# A nanobody against the pilus assembly protein TadE

Target, TadE from Allocatelliglobosispora scoriae: MMLLMFGLTSVVAVTRQLRCLDAARDVALAVARGEDPPTLPAGSSVRISRDGDQVVAVVSAAVSLPGGRLPELTVTARATAAVEVSDSGRGSST

Starting nanobody, numbered sequentially along the chain: QVQLQESGGGLVQAGGSLRLSCAASGNISSTKLMGWYRQAPGKEREFVAAISSRGGTLYADSVKGRFTISRDNAKNTVYLQMNSLKPEDTAVYYCASHLLEYWGQGTQVTVSS

Folding the sequences together gives this model.
């Protein structure tokens, strides 16, 4: 029983991390291109910022542990996407 | 250059509604994706919602289902309809342009319990 609960929790946590990474990449690309942003997974939070010529997206989600014996896990993923500088008026130097 | 002007903030009781507006002027080519952010005292700015020129939207989980972002491309204005307001929504709300390059001055929203 305990091993099965640990295995299920680990799969959920890894799956959540991968979904957060995919979401972060999609958000960063959409913002950098000014395109339609993706739908985020339920229970996710997002932070969007700019660092130089990069858009930075950070997506976080909590993984609730069954049984209540372990603290809630927070998974976080960060992705960046390059800003197309041609619209900045700085010419072609990138 | 883009200039952004927020309006519509104020004091409202919990459960109430407000509608914020963000009018953009100047070089509107940088307004392809517009967004709302908020900052409570002593906290960092946090993302609230964004809308593309084609109407695609993105919401922070804390506001999804309560807030609705929209835009009027003819007026180059973005709106944030805030329903079911909570005291936790109290903050200065900022409008931001594409790539987070241009920001408005902010409008205060205060939700009393």

Every structure and binding change described here is a computational prediction, not an experimental observation.

## CDR3: position 100

Q: Should we expect the binder mutation L100->F to boost binding?

A: No, a decline is predicted. In the starting design, L100 rests against the target's S49 and R50. With phenylalanine there, the binder cannot be placed reliably on the target. The ring may fit poorly in these surroundings, though there is no dependable structure to confirm it. The starting sequence remains our working design.

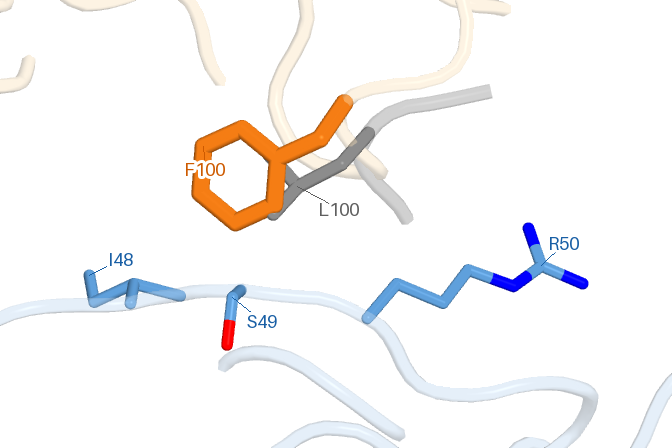
L100->F beside target I48, S49 and R50, with the old side chain in gray, the new one in orange and target residues in blue. In every panel, a dashed line is a polar contact in that particular model; only those that persist from model to model count as bonds in the text.

## CDR2 and its flank

Q: Say we put Y59->M into the binder. Gain, loss, or no real change in binding?

A: No real change is predicted. Neither tyrosine nor methionine keeps up a contact with the target, which probably explains why losing the ring matters so little. The mutation is not kept.

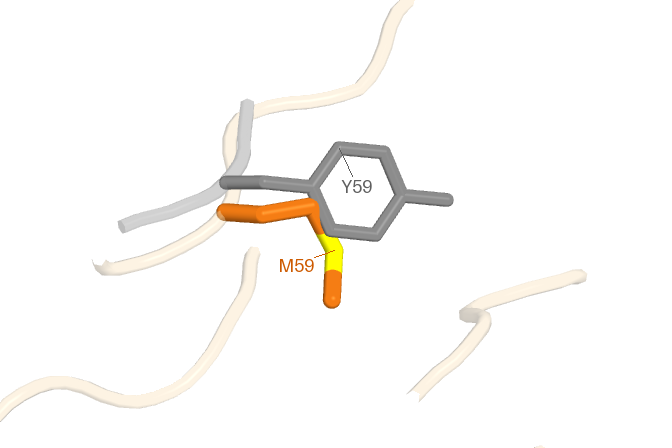
Y59->M, with no target residue near enough to be drawn.

Q: The R54->H + T57->L + L58->W variant and the working design bind about equally. True or false?

A: False; the variant is predicted to bind worse. The binder's R54 forms a salt bridge with target D36, T57 brushes target P37, and L58 lies against the target's nonpolar V27, P37 and L40. The variant has no trustworthy binding position. A mostly neutral histidine would be a poor substitute in the salt bridge, and tryptophan may crowd the nonpolar patch, but this trial cannot separate the causes. We drop all three.

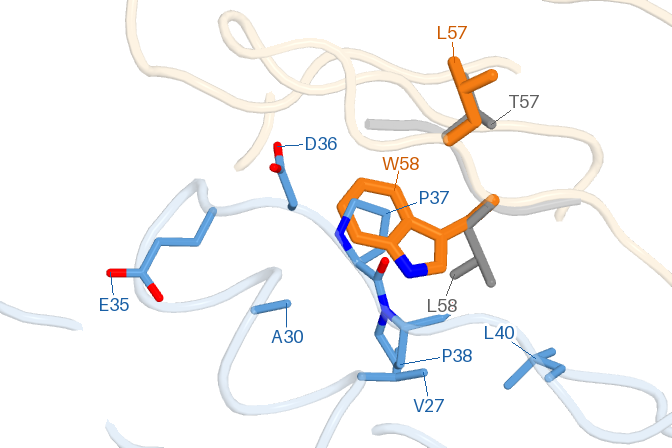
L58->W and T57->L, with the variant laid onto the earlier pose, near target residues including V27, P37 and L40.

Q: Does the R54->S + L58->M + Y59->R variant bind more tightly than the working design?

A: No; predicted binding is weaker, and again its placement is uncertain. Serine cannot replace the binder's salt bridge to target D36, methionine puts a more flexible chain on the nonpolar patch, and arginine adds charge where Y59 has no lasting contact. This trial and the previous one both alter R54 and L58, so either position could be responsible. The working design stays as it is.

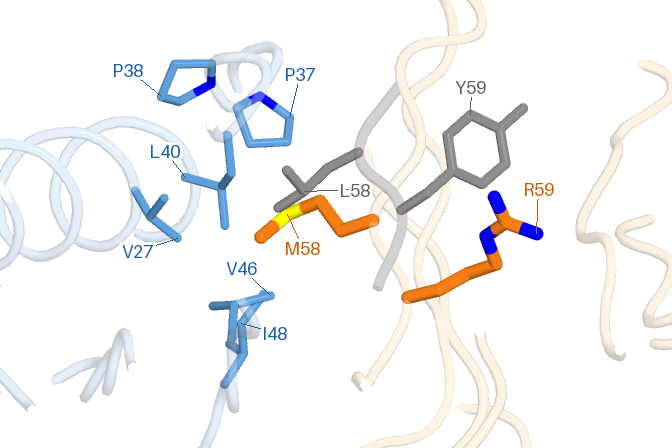
L58->M and Y59->R near target V27, P37, P38, L40, V46 and I48.

## Along CDR3

Q: How does L99->T rate: better binder, worse binder, or equivalent?

A: Better, by prediction. The binder's L99 touches target A32 and V83 and makes a backbone hydrogen bond to target R50. Threonine gives up A32 but keeps the rest, while the neighboring binder H98 gains contact with target R33. A shorter side chain may let the loop settle more comfortably. L99->T enters the working design.

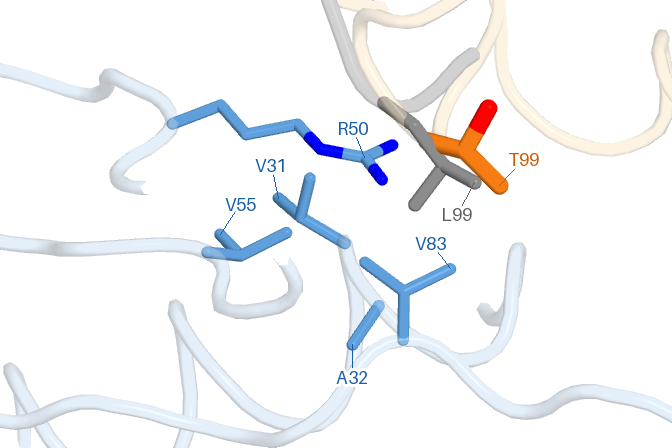
L99->T among target V31, A32, R50, V55 and V83.

Q: True or false: the H98->M variant binds less tightly than the working design.

A: True, it is predicted to bind less tightly. The binder's H98 hydrogen-bonds to the backbone of target V31, A32 and G34, at the end of a helix, and leans on R33 and G34. Methionine only grazes V31, and binder T99 loses touch with target V83. The likely cost is trading a polar side chain for one that cannot satisfy those backbone groups. H98 stays.

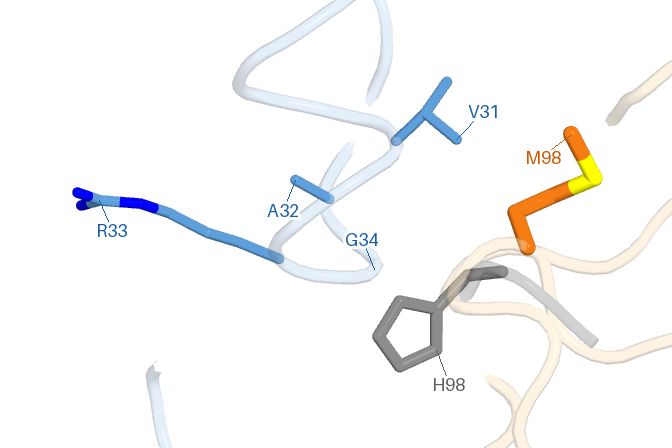
H98->M beside target V31, A32, R33 and G34.

Q: Would you expect L100->S to strengthen binding?

A: No, expect a large decline. The binder's leucine covers target S49 and R50, and with serine no clear binding arrangement emerges. A small polar side chain probably buries too little surface here. We keep leucine.

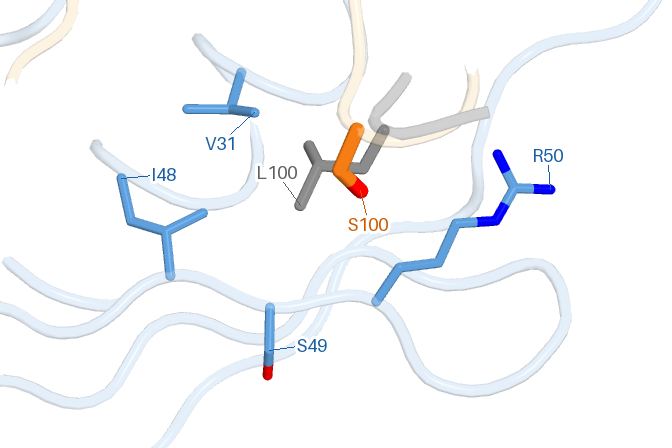
L100->S, with the variant laid onto the earlier pose, near target V31, I48, S49 and R50.

## CDR1 and CDR3

Q: Suppose the binder carries T31->N. Does binding rise, fall, or stay level?

A: It is predicted to rise. The binder's T31 has no persistent target contact, and asparagine only just reaches target G34. Nearby, however, binder L33 gains a backbone-to-backbone hydrogen bond with G34, while binder L58 loses contact with target V46. The benefit may therefore be indirect, through the shape of CDR1. T31->N is carried forward.

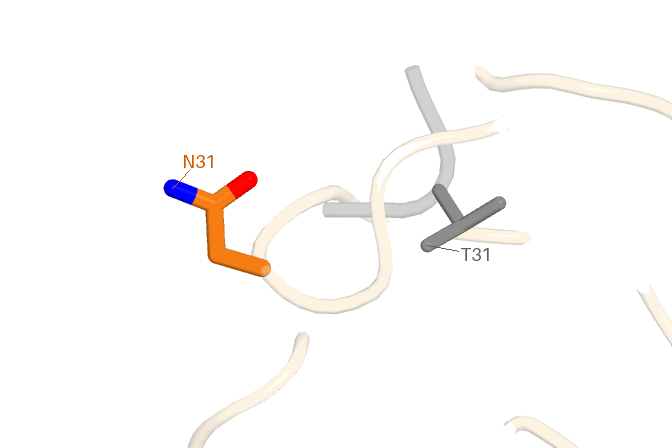
T31->N, with the old binder laid onto the new pose and no target residue within drawing range.

Q: Is it true that the L33->Y + H98->D + L100->F variant and the working design bind about equally?

A: No; the variant is predicted to bind better, in a shifted position. The binder's L33 touches target G34 and P37 and has that backbone bond to G34. Y33 instead lies against V31, G34 and E35 and hydrogen-bonds to the E35 backbone. Binder D98 gives up histidine's bonds to the helix end and makes a backbone hydrogen bond to target R50. Binder F100 sits on target I48, where leucine met S49 and R50.

The framework joins in: binder Y37 hydrogen-bonds to the backbone of target I48, and binder F47 meets target R47. Binder L58 also reaches I48. In exchange, binder K32 lets go of target R33 and G34, and binder S52 no longer presses against target D36.

Recall that L100->F alone lowers predicted binding in the starting design. Its value seems to depend on its surroundings, and no single mutation can take the credit here. All three join the working design.

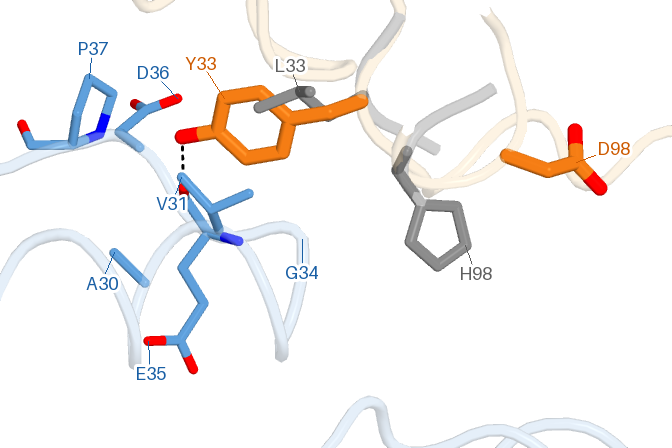
L33->Y and H98->D, with the old binder laid onto the new pose, near target A30, V31, G34, E35, D36 and P37.

Q: Does F100->D give tighter binding than the working design?

A: No; modelled binding is much weaker. The binder's phenylalanine covers target I48, whereas aspartate finds no stable partner. The binder shifts, and its T99 loses target V31. A charged group is costly to bury against isoleucine, and together with the serine result this suggests that position 100 needs nonpolar bulk. F100 is retained.

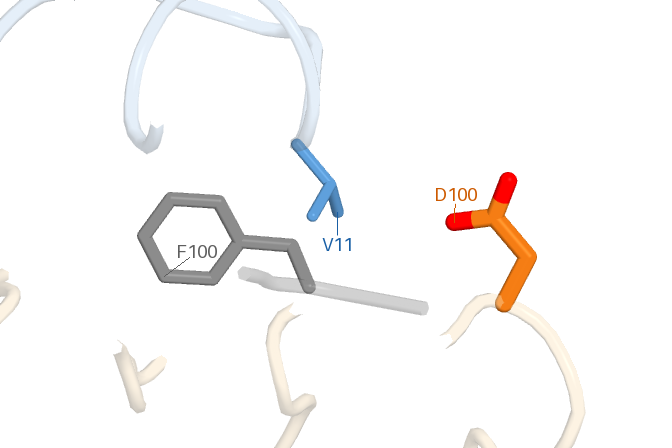
F100->D, with the old binder laid onto the new pose and target V11 drawn.

## CDR2: position 56

Q: Evaluate G56->A: better, worse, or equivalent?

A: Much worse, by prediction. The binder's G56 skims target D36 and P37. With alanine the binder adopts a different pose, in which A56 touches target L21. Even a methyl group may be too much at this spot, or the loop may need a backbone shape that favors glycine. The mutation is discarded.

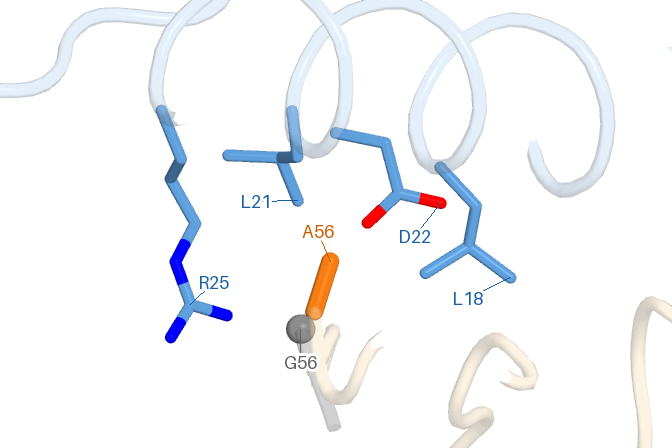
G56->A, with the old binder laid onto the new pose, near target L18, L21, D22 and R25.

Q: True or false: G56->N loosens binding relative to the working design.

A: True, and the predicted loss is large. Asparagine hydrogen-bonds to target D36 and lies against D36 and P37, which glycine scarcely reaches, but the binder shifts. The new contacts alone would not explain a loss. As with alanine, a side chain here seems to disturb how the binder sits, so G56 stays.

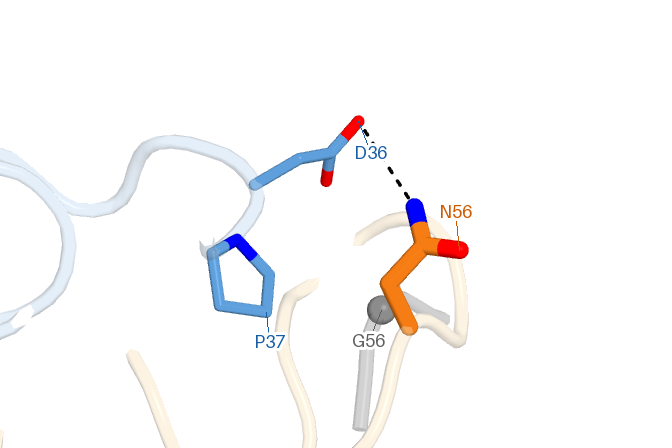
G56->N beside target D36 and P37.

## Across the three loops

Q: Should we expect Y33->N + L58->V + D98->Q to improve binding?

A: No, a steep decline is predicted, and the variant cannot be positioned with any certainty. Asparagine lacks the broad ring that binder Y33 lays over target V31, G34 and E35. Valine has less reach than binder L58, which touches target P37 and I48. Glutamine removes the charge of binder D98, whose backbone bonds to target R50. Any of these could contribute, and none is kept.

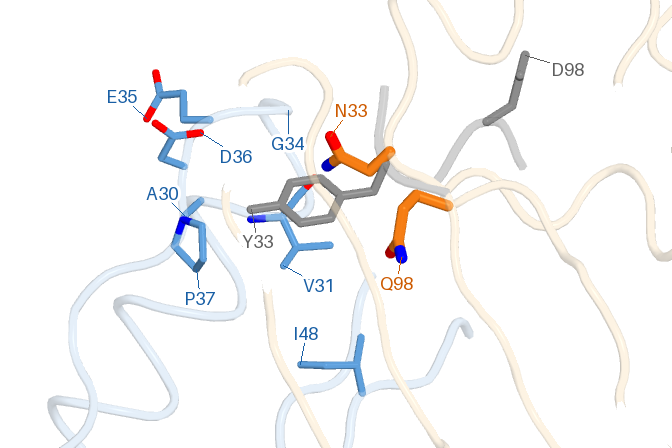
Y33->N and D98->Q, with the variant laid onto the earlier pose, near target residues including V31, G34, E35 and I48.

## CDR1: position 32 and beyond

Q: Say we introduce K32->S into the binder. Gain, loss, or no real change?

A: A large predicted loss, with the binder in a different pose. Neither lysine nor serine holds a consistent target contact, so direct contacts do not explain it. K32 remains.

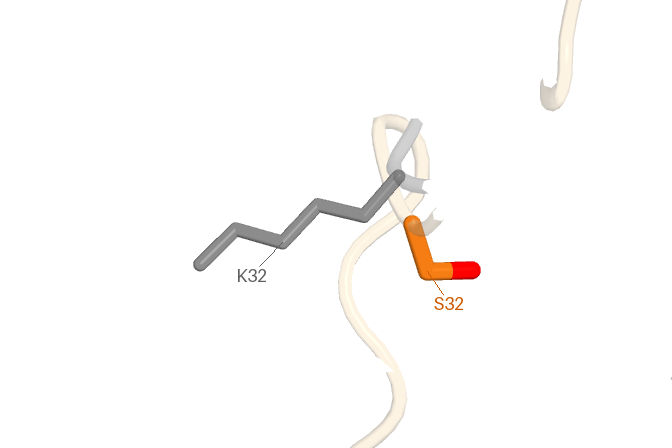
K32->S, with the old binder laid onto the new pose and no target residue close enough to show.

Q: The K32->R variant and the working design bind about equally. True or false?

A: True, they are predicted to bind about equally. Unlike lysine, the binder's arginine hydrogen-bonds to the backbone of target E84, but it also approaches the like-charged target R50. These effects may cancel. Set beside serine, this suggests that a long, positive side chain is useful here. The working design keeps lysine.

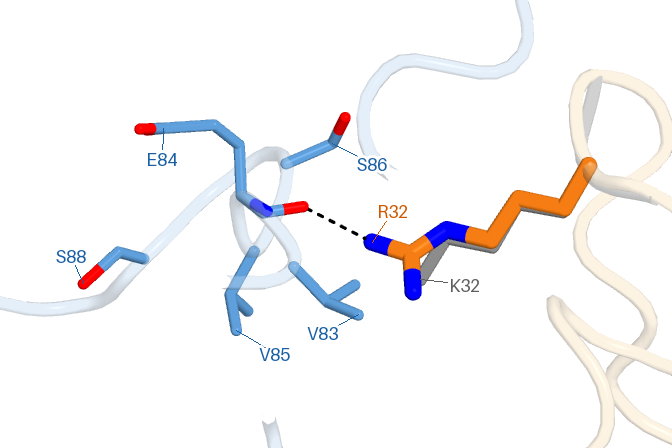
K32->R near target V83, E84, V85, S86 and S88.

Q: Does the K32->I + T57->I + Y59->W variant bind more tightly than the working design?

A: No; it is predicted to bind far more weakly. Binder position 32 still has no regular partner, position 57 still brushes target P37, and position 59 still grazes target V46, so the contacts offer no explanation. Losing the charge at 32 would fit the serine and arginine results, but the other mutations may contribute. None is adopted.

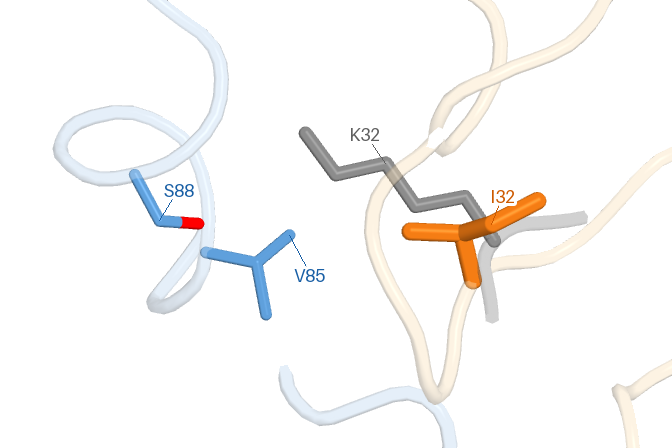
K32->I near target V85 and S88.

## What TadE wants from a binder

The best design carries T31->N + L33->Y + H98->D + L99->T + L100->F. It is predicted to bind far better than the start, with a confidently modelled interface.

Its sequence: QVQLQESGGGLVQAGGSLRLSCAASGNISSNKYMGWYRQAPGKEREFVAAISSRGGTLYADSVKGRFTISRDNAKNTVYLQMNSLKPEDTAVYYCASDTFEYWGQGTQVTVSS

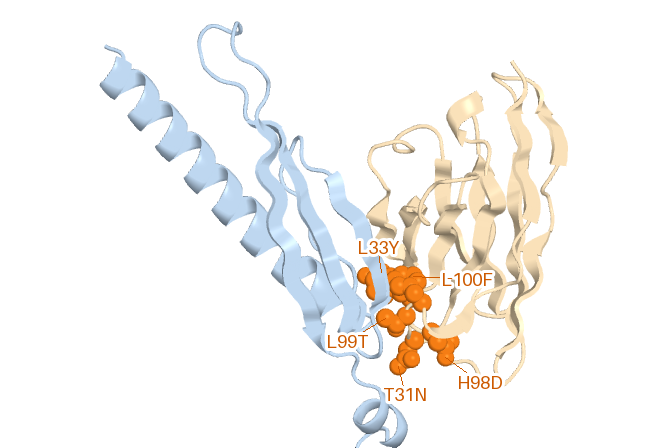
The final complex, with the target pale blue, the binder pale orange and side chains that differ from the start as orange spheres.

The predictions favor a binder that grips the target strand from S45 to R50. Binder Y37, F47, L58 and F100 gather around target I48, supplying aromatic or aliphatic surface, and Y37 also bonds to its backbone. Binder D98 and T99 make backbone hydrogen bonds to target R50, with binder E101 alongside and binder D61 at target S45.

At the target's helix end and loop, V31 to P37, the favored design offers Y33 for both surface and hydrogen bonding, a compact T99 against V31, and S52 as a polar partner for D36. Support for Y33 and D98 comes only from combined mutations. The predictions also prefer asparagine at binder position 31, lysine or arginine at 32, and glycine at 56.

They argue against small polar or acidic residues at 100, adding a side chain at 56, and stripping the charge from 32. Changing R54 and L58 together also fares poorly in the starting design. Above all, they favor judging each side chain in its current pose, since the same phenylalanine appears in both a predicted loss and the best design.